The most distinctive feature of this site is a phenylalanine near the target's C-terminal end, a broad aromatic face that the binder meets from several directions at once. The target is a nucleotidyltransferase domain-containing protein from a Chloroflexota bacterium, and the binder is a nanobody. Every structure and every binding outcome described here is calculated by a model; nothing has been measured in the lab.

Target sequence: MKRHLSAIGSGDSGEVTVPVLPTATLQRFRRIFAAYPELNKVVLYGSRATGKAKPRSDIDLATIGIVDDYRLGRLALDLEDMPIPQKCDLTAYESIRYAPFKRHIDNFGITIYERGDLSRFTPSA

Starting nanobody sequence: QVQLVESGGGLVQAGGSLRLSCAASGYTFSISAMGWFRQAPGKEREGVAAMSSYTDSTLYADSVKGRFTISRDKGKNTVYLQMDSLKPEDTATYYCAALVPRGIGDSVLQWGQGTQVTVSS

Modelled complex:
């Protein structure tokens, strides 16, 4: 399924065409990510985020919140165990020092997971 | 975009019950949490209940614990607020809110238009 951005008229949404990942893959991702309480956000980047992906293209993911290399490695192993043919490449956003790479994520990245911060809903705190 | 539409408000006697609904539409995949706020005239808007979009985690204001229950429809982007044992002090405009990402920066709350709940004594 091809992603594209289109304006919506009355009755149709102004759908953002997101690079296609199967719904089952996204649901499994979210289940894995939720097991990491320090993981705040996961952003899809690369060819799948820009609409240039082929069926066999890697799934390029940047994490926000995991600062411990051991924990990042554990997450990478969990993703590697998924029953999917594509390779998942995992990078800690906080570790990126190469500006063009960081700008790519900033400009084209698509958030596929964010830990729900329920404190944003507290009455006064 | 995400759009939120509340329903289910109305007038009810103290001790009664109401069920609010909030339907989300648009790019709902990115919603990480949904919840309810309320605002009475002359008062600040306050949080009532919230629920994670990814887990069964919930949060309730102390004033509503045991009386209100938040839930969601697994097959749709709809959250519900079951309000039991209603009191006159629960009278307010109730707003649905959804937590949505804004790029790699902090997430923002998207708001519905609100639905009135009036509890008479």
């Amino acid at each position: 399924m091809k992603r594209h951005l289109s304006a919506i008229g009355s009755g149709d949404s102004g759908e953002v065409t997101v690079p296609v990942l199967p719904t089952a893959t996204l649901q499994r991702f979210r289940r894995i990510f939720a097991a990491y309480p320090e993981l705040n956000k996961v952003v899809l980047y690369g060819s799948r985020a820009t609409g240039k992906a082929k069926p066999r293209s890697d799934i390029d993911l940047a994490t926000i919140g995991i600062v411990d290399d051991y924990r990042l490695g554990r997450l990478a192993l969990d993703l590697e165990d998924m029953p999917i043919p594509q390779k998942c490449d995992l990078t800690a956003y906080e570790s990126i020092r190469y500006a063009p790479f960081k700008r790519h994520i900033d400009n084209f990245g698509i958030t596929i997971y964010e830990r729900g911060d329920l404190s944003r809903f507290t009455p006064s705190a | 975009q995400v759009q939120l539409v509340e329903s289910g408000g109305g007038l009810v006697q103290a001790g009664g019950s109401l069920r609010l609904s909030c339907a989300a539409s648009g790019y709902t995949f990115s919603i990480s949490a949904m919840g309810w706020f309320r605002q009475a005239p002359g008062k600040e808007r306050e949080g009532v209940a919230a629920m994670s979009s990814y887990t069964d985690s919930t949060l309730y204001a102390d004033s509503v614990k045991g009386r209100f229950t938040i839930s969601r429809d697994k097959g749709k982007n709809t959250v519900y607020l079951q309000m039991d044992s209603l009191k006159p002090e629960d009278t307010a405009t109730y707003y649905c809110a959804a937590l949505v990402p804004r790029g790699i920066g902090d997430s923002v709350l998207q708001w519905g238009q609100g639905t009135q709940v009036t509890v008479s004594s």

Residues are numbered sequentially along each chain, so the nanobody numbers do not follow an antibody scheme.

That phenylalanine is the target's Phe121. In the starting design it is covered by the binder's Ala33, Phe37, Ala50, Leu99 and Leu109. To one side, the binder's Phe29 and Tyr54, from the first and second binding loops (CDR1 and CDR2), lie against the target's Arg30. On the other, the third loop (CDR3) reaches over: Ile104 sits against the target's Ile64 and Tyr93, while the backbones of Gly103 and Gly105 hydrogen-bond to Lys41. Ser107 hydrogen-bonds to the target's Glu114. The site therefore mixes greasy surface with charge, and each mutation below tests some part of that mixture.

### Ser57 and Gly105

The first design puts methionine in place of Ser57 in CDR2 and valine in place of Gly105 in CDR3. Predicted affinity is far lower, so the starting design remains the incumbent. Ser57 had only a marginal contact with the target's Leu118, whereas Gly105 gave a backbone hydrogen bond to Lys41. The model settles on no reliable pose for the new pair, so the contacts cannot show which mutation does the harm.

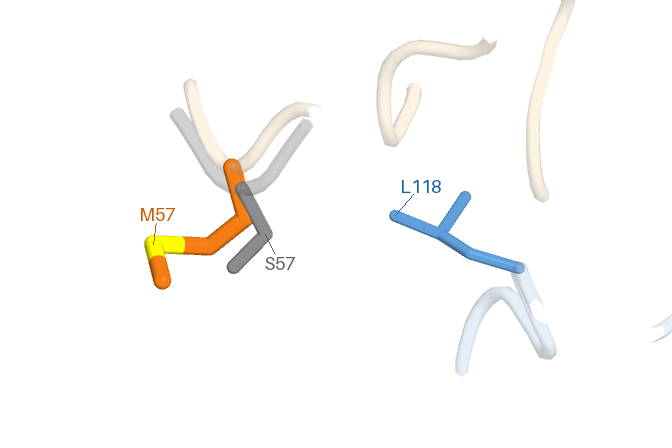
Methionine in place of Ser57, laid onto the earlier design's pose, near the target's Leu118; the old side chain is gray, the new one orange and the target's residues blue. Here and below, any dashes link polar atoms that lie close in one sampled model; the text follows the consensus of the predictions, so the two can differ.

### Leu99 and Gly105

Next come glutamate in place of Leu99 and arginine in place of Gly105, both in CDR3. This design ranks higher and becomes the incumbent. Leu99 had rested on the target's Asp117, Arg120 and Phe121. Glu99 still covers Arg120 and Phe121, and adds a salt bridge with Arg120 and a hydrogen bond to the backbone of Asp117, though it also sits near the acidic Glu114 and Asp117. Arg105 gives up the backbone bond to Lys41 but hydrogen-bonds to and stacks against Tyr93. The opposite charges of Glu99 and Arg120 probably help, but the two mutations are not separated.

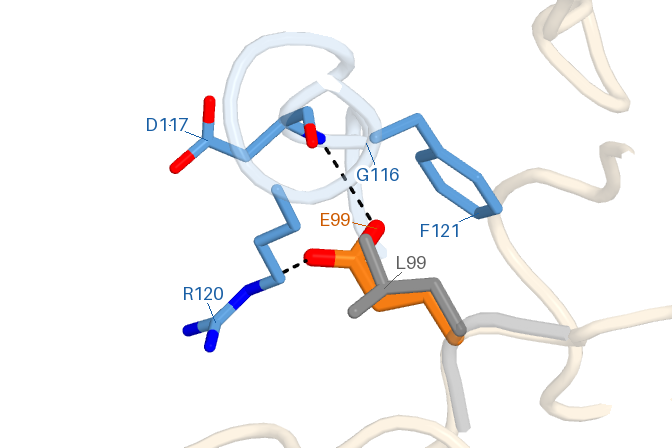
Glutamate in place of Leu99, with the target's Gly116, Asp117, Arg120 and Phe121.

### Tyr54 and Glu99

This design carries lysine in place of Tyr54 and tyrosine in place of Glu99. Computed binding goes down sharply, and the incumbent stays. Tyr54 had covered the target's Arg30, Tyr113 and Glu114, while Glu99 had held the salt bridge with Arg120. Tyrosine has no charge to replace that bridge, and lysine brings a positive charge towards Arg30. Either could plausibly hurt, but with no trustworthy pose this is only an inference.

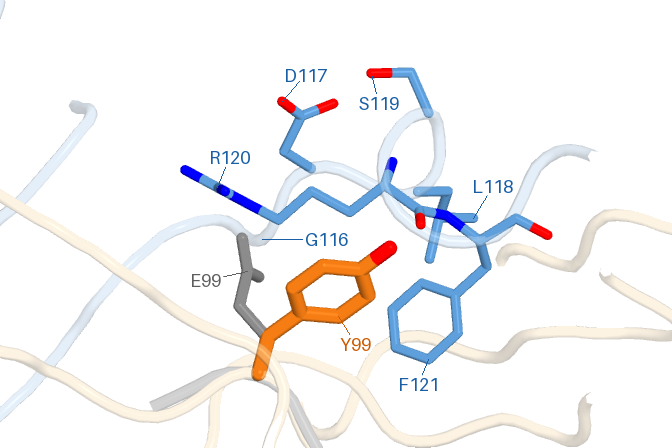
Tyrosine in place of Glu99, laid onto the earlier design's pose, with the target's Gly116, Asp117, Leu118, Ser119, Arg120 and Phe121.

### Arg105 and Leu109

Here serine takes the place of Arg105 and histidine the place of Leu109. The pair is computed to be strongly unfavorable, leaving the incumbent unchanged. Arg105 had bonded to and stacked on the target's Tyr93, and Leu109 had covered Arg120 and Phe121. Serine is too small to offer the same coverage, and histidine is more polar than leucine, which may suit Phe121 less well. The pose is again unreliable, so the blame cannot be divided.

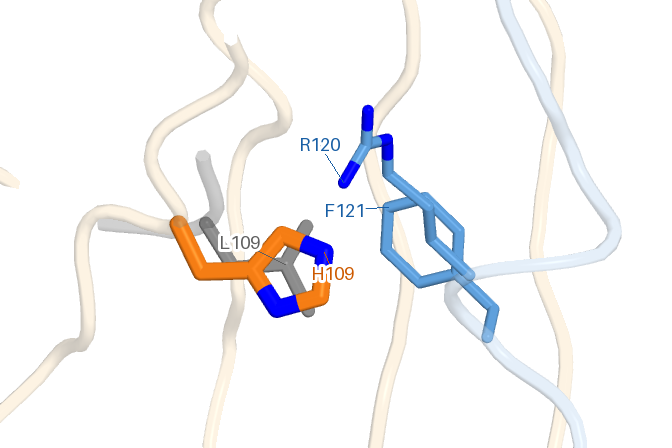
Histidine in place of Leu109, laid onto the earlier design's pose, with the target's Arg120 and Phe121.

### Leu59 and Arg105

Valine in place of Leu59 in CDR2 is combined with glutamine in place of Arg105. The score barely moves, and the incumbent is kept. Leu59 touches the target's Leu118 and Phe121; Val59 keeps Leu118 but trades Phe121 for Thr122. Gln105 retains the hydrogen bond to Tyr93 while losing the stacking, and it also removes a positive charge that sat near the target's Lys102. These modest losses and gains may roughly cancel.

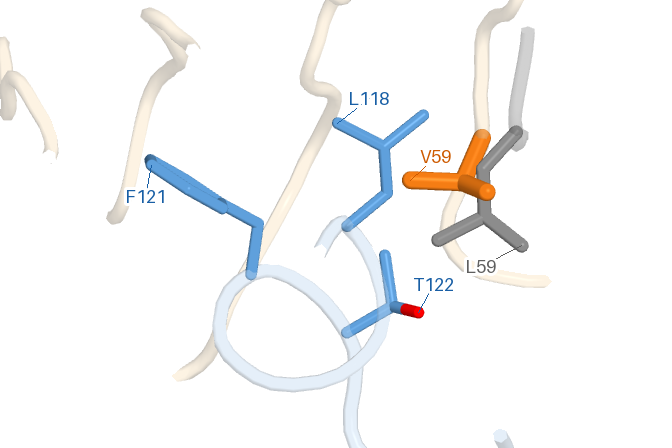
Valine in place of Leu59, with the target's Leu118, Phe121 and Thr122.

### Ile104

A single mutation, leucine in place of Ile104 at the tip of CDR3, makes a design that is inferior by the score. The incumbent holds. Both side chains are greasy and similar in size, and the backbone hydrogen bond to the target's Lys41 survives. Leucine even gains Ile64 and Tyr93 while losing Ile105. The contact list does not explain the drop; it shows only that the model distinguishes between two closely related shapes here.

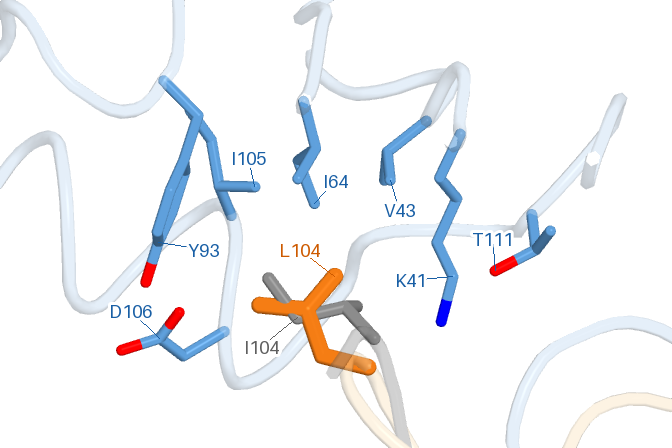
Leucine in place of Ile104, with the target's Lys41, Val43, Ile64, Tyr93, Ile105, Asp106 and Thr111.

### Ser30 and Leu109

Glutamate in place of Ser30 in CDR1 joins threonine in place of Leu109. Predicted affinity is lower, and the incumbent remains. Position 30 has no lasting contact with the target before or after. Leu109 had covered Arg120 and Phe121, but Thr109 touches neither. The binder also shifts, and Ser32 loses its contact with Glu114. The shorter, more polar threonine is a likely contributor, although Glu30 cannot be cleared.

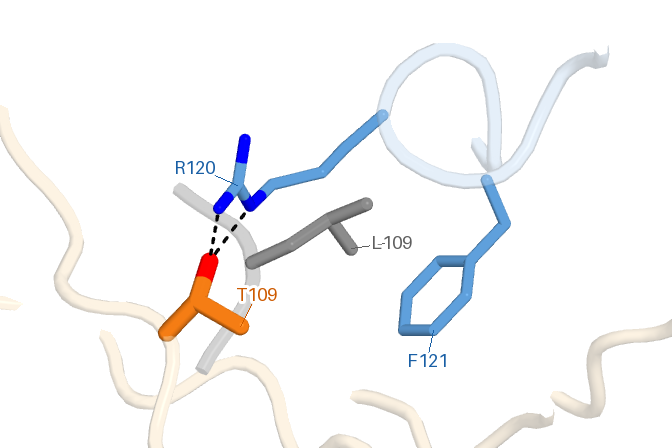
Threonine in place of Leu109, with the target's Arg120 and Phe121.

### Gly26 and Tyr54

This design has asparagine in place of Gly26 in CDR1 and arginine in place of Tyr54. It ranks far lower, so the incumbent stands. Gly26 had at most a glancing contact with the target's Gly14, while Tyr54 lay across Arg30, Tyr113 and Glu114. An arginine there would place like charges near each other at Arg30, a possible reason for the fall. No dependable pose exists to confirm it, and Asn26 may share the fault.

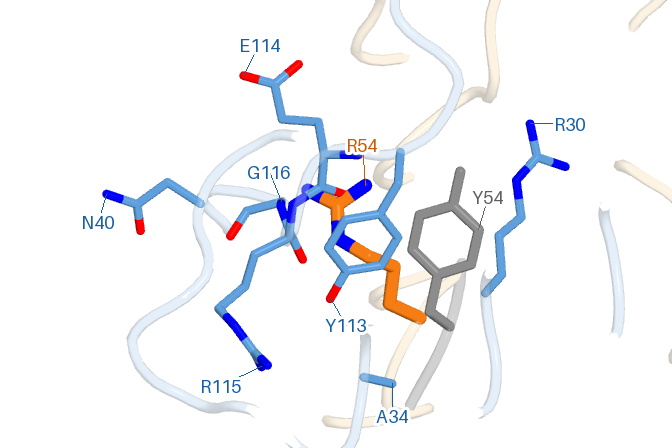
Arginine in place of Tyr54, laid onto the earlier design's pose, with the target's Arg30, Ala34, Asn40, Tyr113, Glu114, Arg115 and Gly116.

### Ser30 and Tyr54

Asparagine now replaces Ser30, and phenylalanine goes in place of Tyr54. The design is superior by the score and becomes the new incumbent. Where Ser30 had no steady contact, the side chain of Asn30 hydrogen-bonds to the backbone of the target's Thr111. Phe54 keeps its aromatic packing on Arg30 and Tyr113 but no longer touches Glu114. The new hydrogen bond is a reasonable explanation, though the gain belongs to the pair as tested.

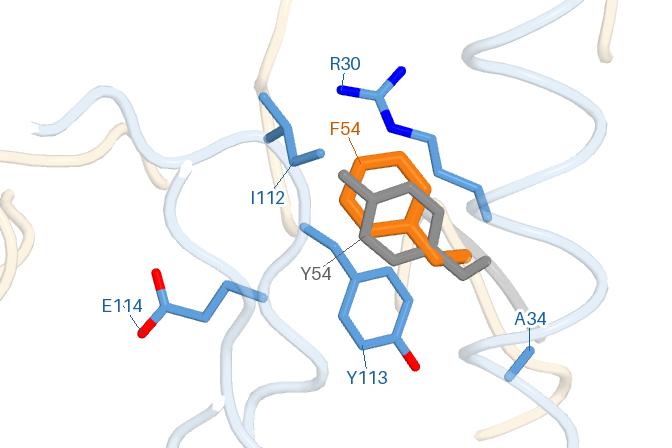
Phenylalanine in place of Tyr54, with the target's Arg30, Ala34, Ile112, Tyr113 and Glu114.

### Thr55

Isoleucine in place of Thr55, in CDR2, is the only mutation in this design. Computed binding goes up, and the incumbent changes again. Thr55 had only fleeting contact with the target, but Ile55 packs firmly against Ala34 and Arg115. Nearby, the unchanged Ser52 now hydrogen-bonds to the backbone of Gly116. Isoleucine's larger greasy surface probably accounts for the better packing, and here the gain can be credited to one mutation.

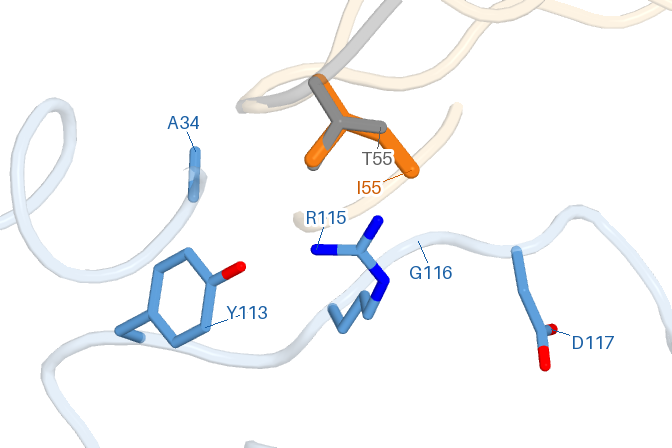
Isoleucine in place of Thr55, with the target's Ala34, Tyr113, Arg115, Gly116 and Asp117.

### Ser57 and Glu99

Tyrosine goes in at two places, replacing both Ser57 and Glu99. The result is computed to be unfavorable, and the incumbent is retained. Tyr57 gains packing on the target's Leu118, and Tyr99 spreads over Gly116, Asp117, Arg120 and Phe121. Yet the salt bridge from Glu99 to Arg120 is gone, as is Ser52's hydrogen bond to Gly116. More surface contact apparently does not repay the lost polar pairing, though the two mutations remain entangled.

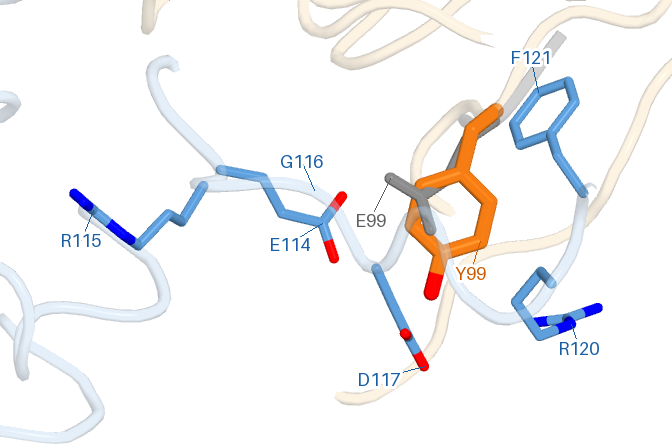
Tyrosine in place of Glu99, with the target's Glu114, Arg115, Gly116, Asp117, Arg120 and Phe121.

### Phe29 and Asn30

In CDR1, histidine replaces Phe29 and tyrosine replaces Asn30. Predicted affinity falls by a wide margin, and the incumbent survives. Phe29 had filled a greasy patch formed by the target's Val18, Leu26, Ile110 and Ile112; His29 only grazes Arg30. Tyr30 packs on Thr111 and Ile112 but loses Asn30's hydrogen bond to the Thr111 backbone. The more polar histidine looks poorly suited to that patch, although both changes could matter.

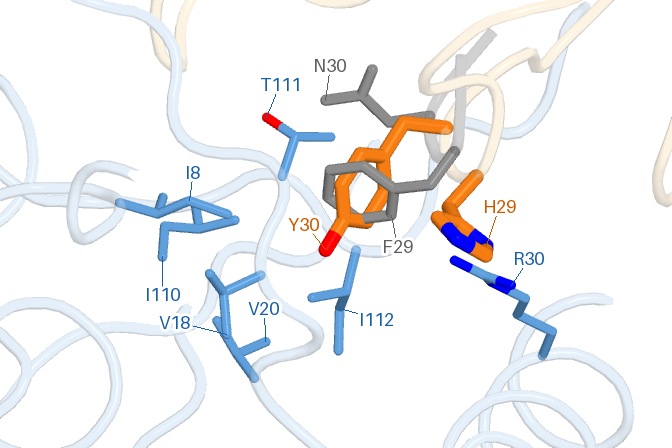
Histidine in place of Phe29 and tyrosine in place of Asn30, with the target's Ile8, Val18, Val20, Arg30, Ile110, Thr111 and Ile112.

### Gly35

Phenylalanine in place of Gly35, at the end of CDR1, stands alone in this design. It ranks much lower, and the incumbent is unchanged. Gly35 lies close to the target's Phe121 with only a slight contact. With Phe35 the whole binder moves, and Ala33 and Phe37 both lose their packing on Phe121. The likely cause is size: a bulky ring occupies a place where glycine had no side chain.

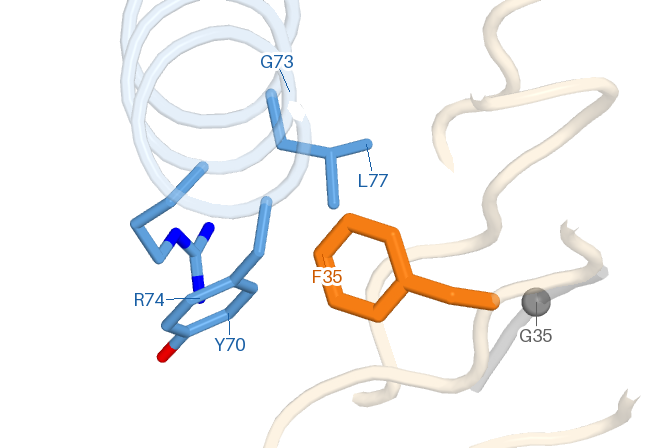
Phenylalanine in place of Gly35, with the old binder laid onto the new pose, near the target's Tyr70, Gly73, Arg74 and Leu77.

### Ser52

Tyrosine in place of Ser52, in CDR2, is another single mutation. By the score the design is inferior, so the incumbent stays put. Ser52 hydrogen-bonds to the backbone of the target's Gly116. Tyr52 instead packs on Arg115, Gly116 and Leu118, while Ile55 loses Ala34 and Leu59 loses Phe121. The larger side chain probably disturbs its neighbors more than its own contacts repay.

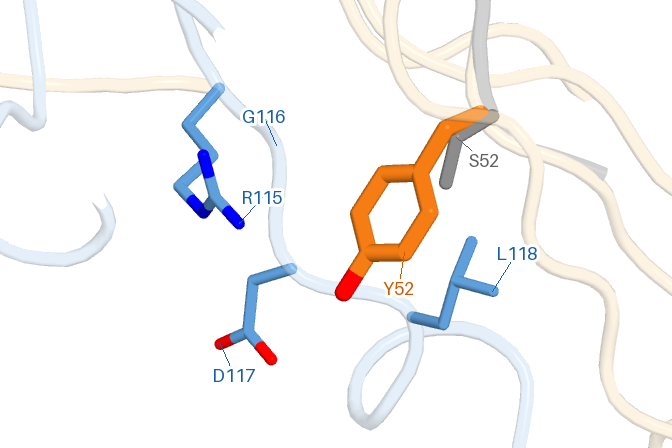
Tyrosine in place of Ser52, with the target's Arg115, Gly116, Asp117 and Leu118.

### Ile55 and Ala97

Histidine in place of Ile55 is paired with methionine in place of Ala97 in CDR3. Computed binding drops heavily, and the incumbent is not displaced. On paper both positions gain: His55 packs on the target's Ala34, Tyr113 and Arg115 and hydrogen-bonds to Tyr113, and Met97 reaches Phe121. Elsewhere, Ser52 loses its contacts with Gly116 and Phe29 loses Val18. Those losses hardly seem enough to explain so large a fall, and the cause stays open.

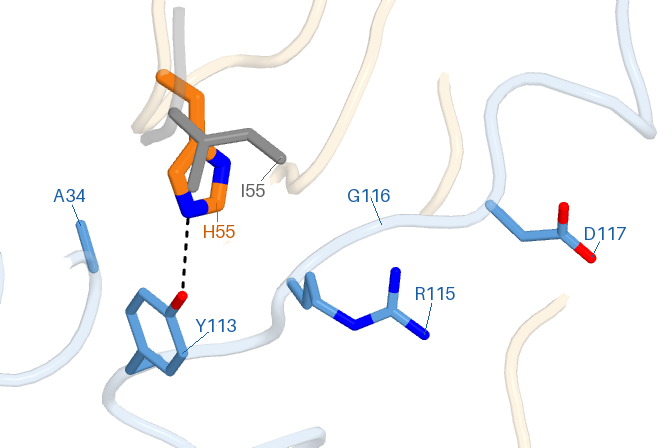
Histidine in place of Ile55, with the target's Ala34, Tyr113, Arg115, Gly116 and Asp117.

### The best design and what the target wants

The overall best is the design that gained Ile55. It carries Asn30, Phe54, Ile55, Glu99 and Arg105, and its predicted affinity is far higher than the starting design's.

Final nanobody sequence: QVQLVESGGGLVQAGGSLRLSCAASGYTFNISAMGWFRQAPGKEREGVAAMSSFIDSTLYADSVKGRFTISRDKGKNTVYLQMDSLKPEDTATYYCAAEVPRGIRDSVLQWGQGTQVTVSS

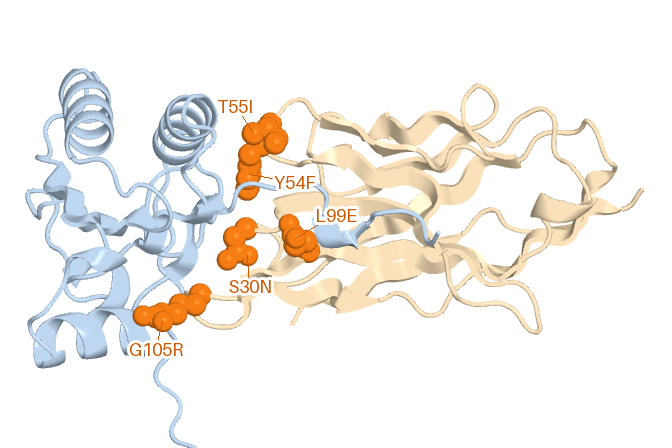
The whole final complex, with the target in pale blue, the binder in pale orange and the side chains that differ from the start as orange spheres.

The predictions favor a greasy center around the target's Phe121, built from the binder's Ala33, Phe37, Ala50 and Leu109. Position 109 seems to want leucine: histidine and threonine both appear in losing pairs. Gly35 should stay small, since phenylalanine alone is heavily penalized.

Beside that center, position 99 appears to suit a negative charge facing Arg120. Tyrosine there loses twice, each time with a partner. At the tip of CDR3, isoleucine is preferred to leucine at 104. Position 105 favors a side chain that can bond to Tyr93: arginine and glutamine score alike in the pairs tested, while valine and serine fall in poor company.

In CDR1, Phe29 fits the greasy patch around Ile110 and Ile112, and Asn30 can reach the Thr111 backbone. In CDR2, an aromatic at 54 looks safer than lysine or arginine near Arg30, isoleucine at 55 beats threonine outright, and a small serine at 52 beats tyrosine. Position 59 tolerates leucine or valine.

What to avoid is bulk where the fit is tight, polar groups against greasy patches, and positive charge beside Arg30. Added contacts alone are a poor guide, because several designs gained them and still ranked lower.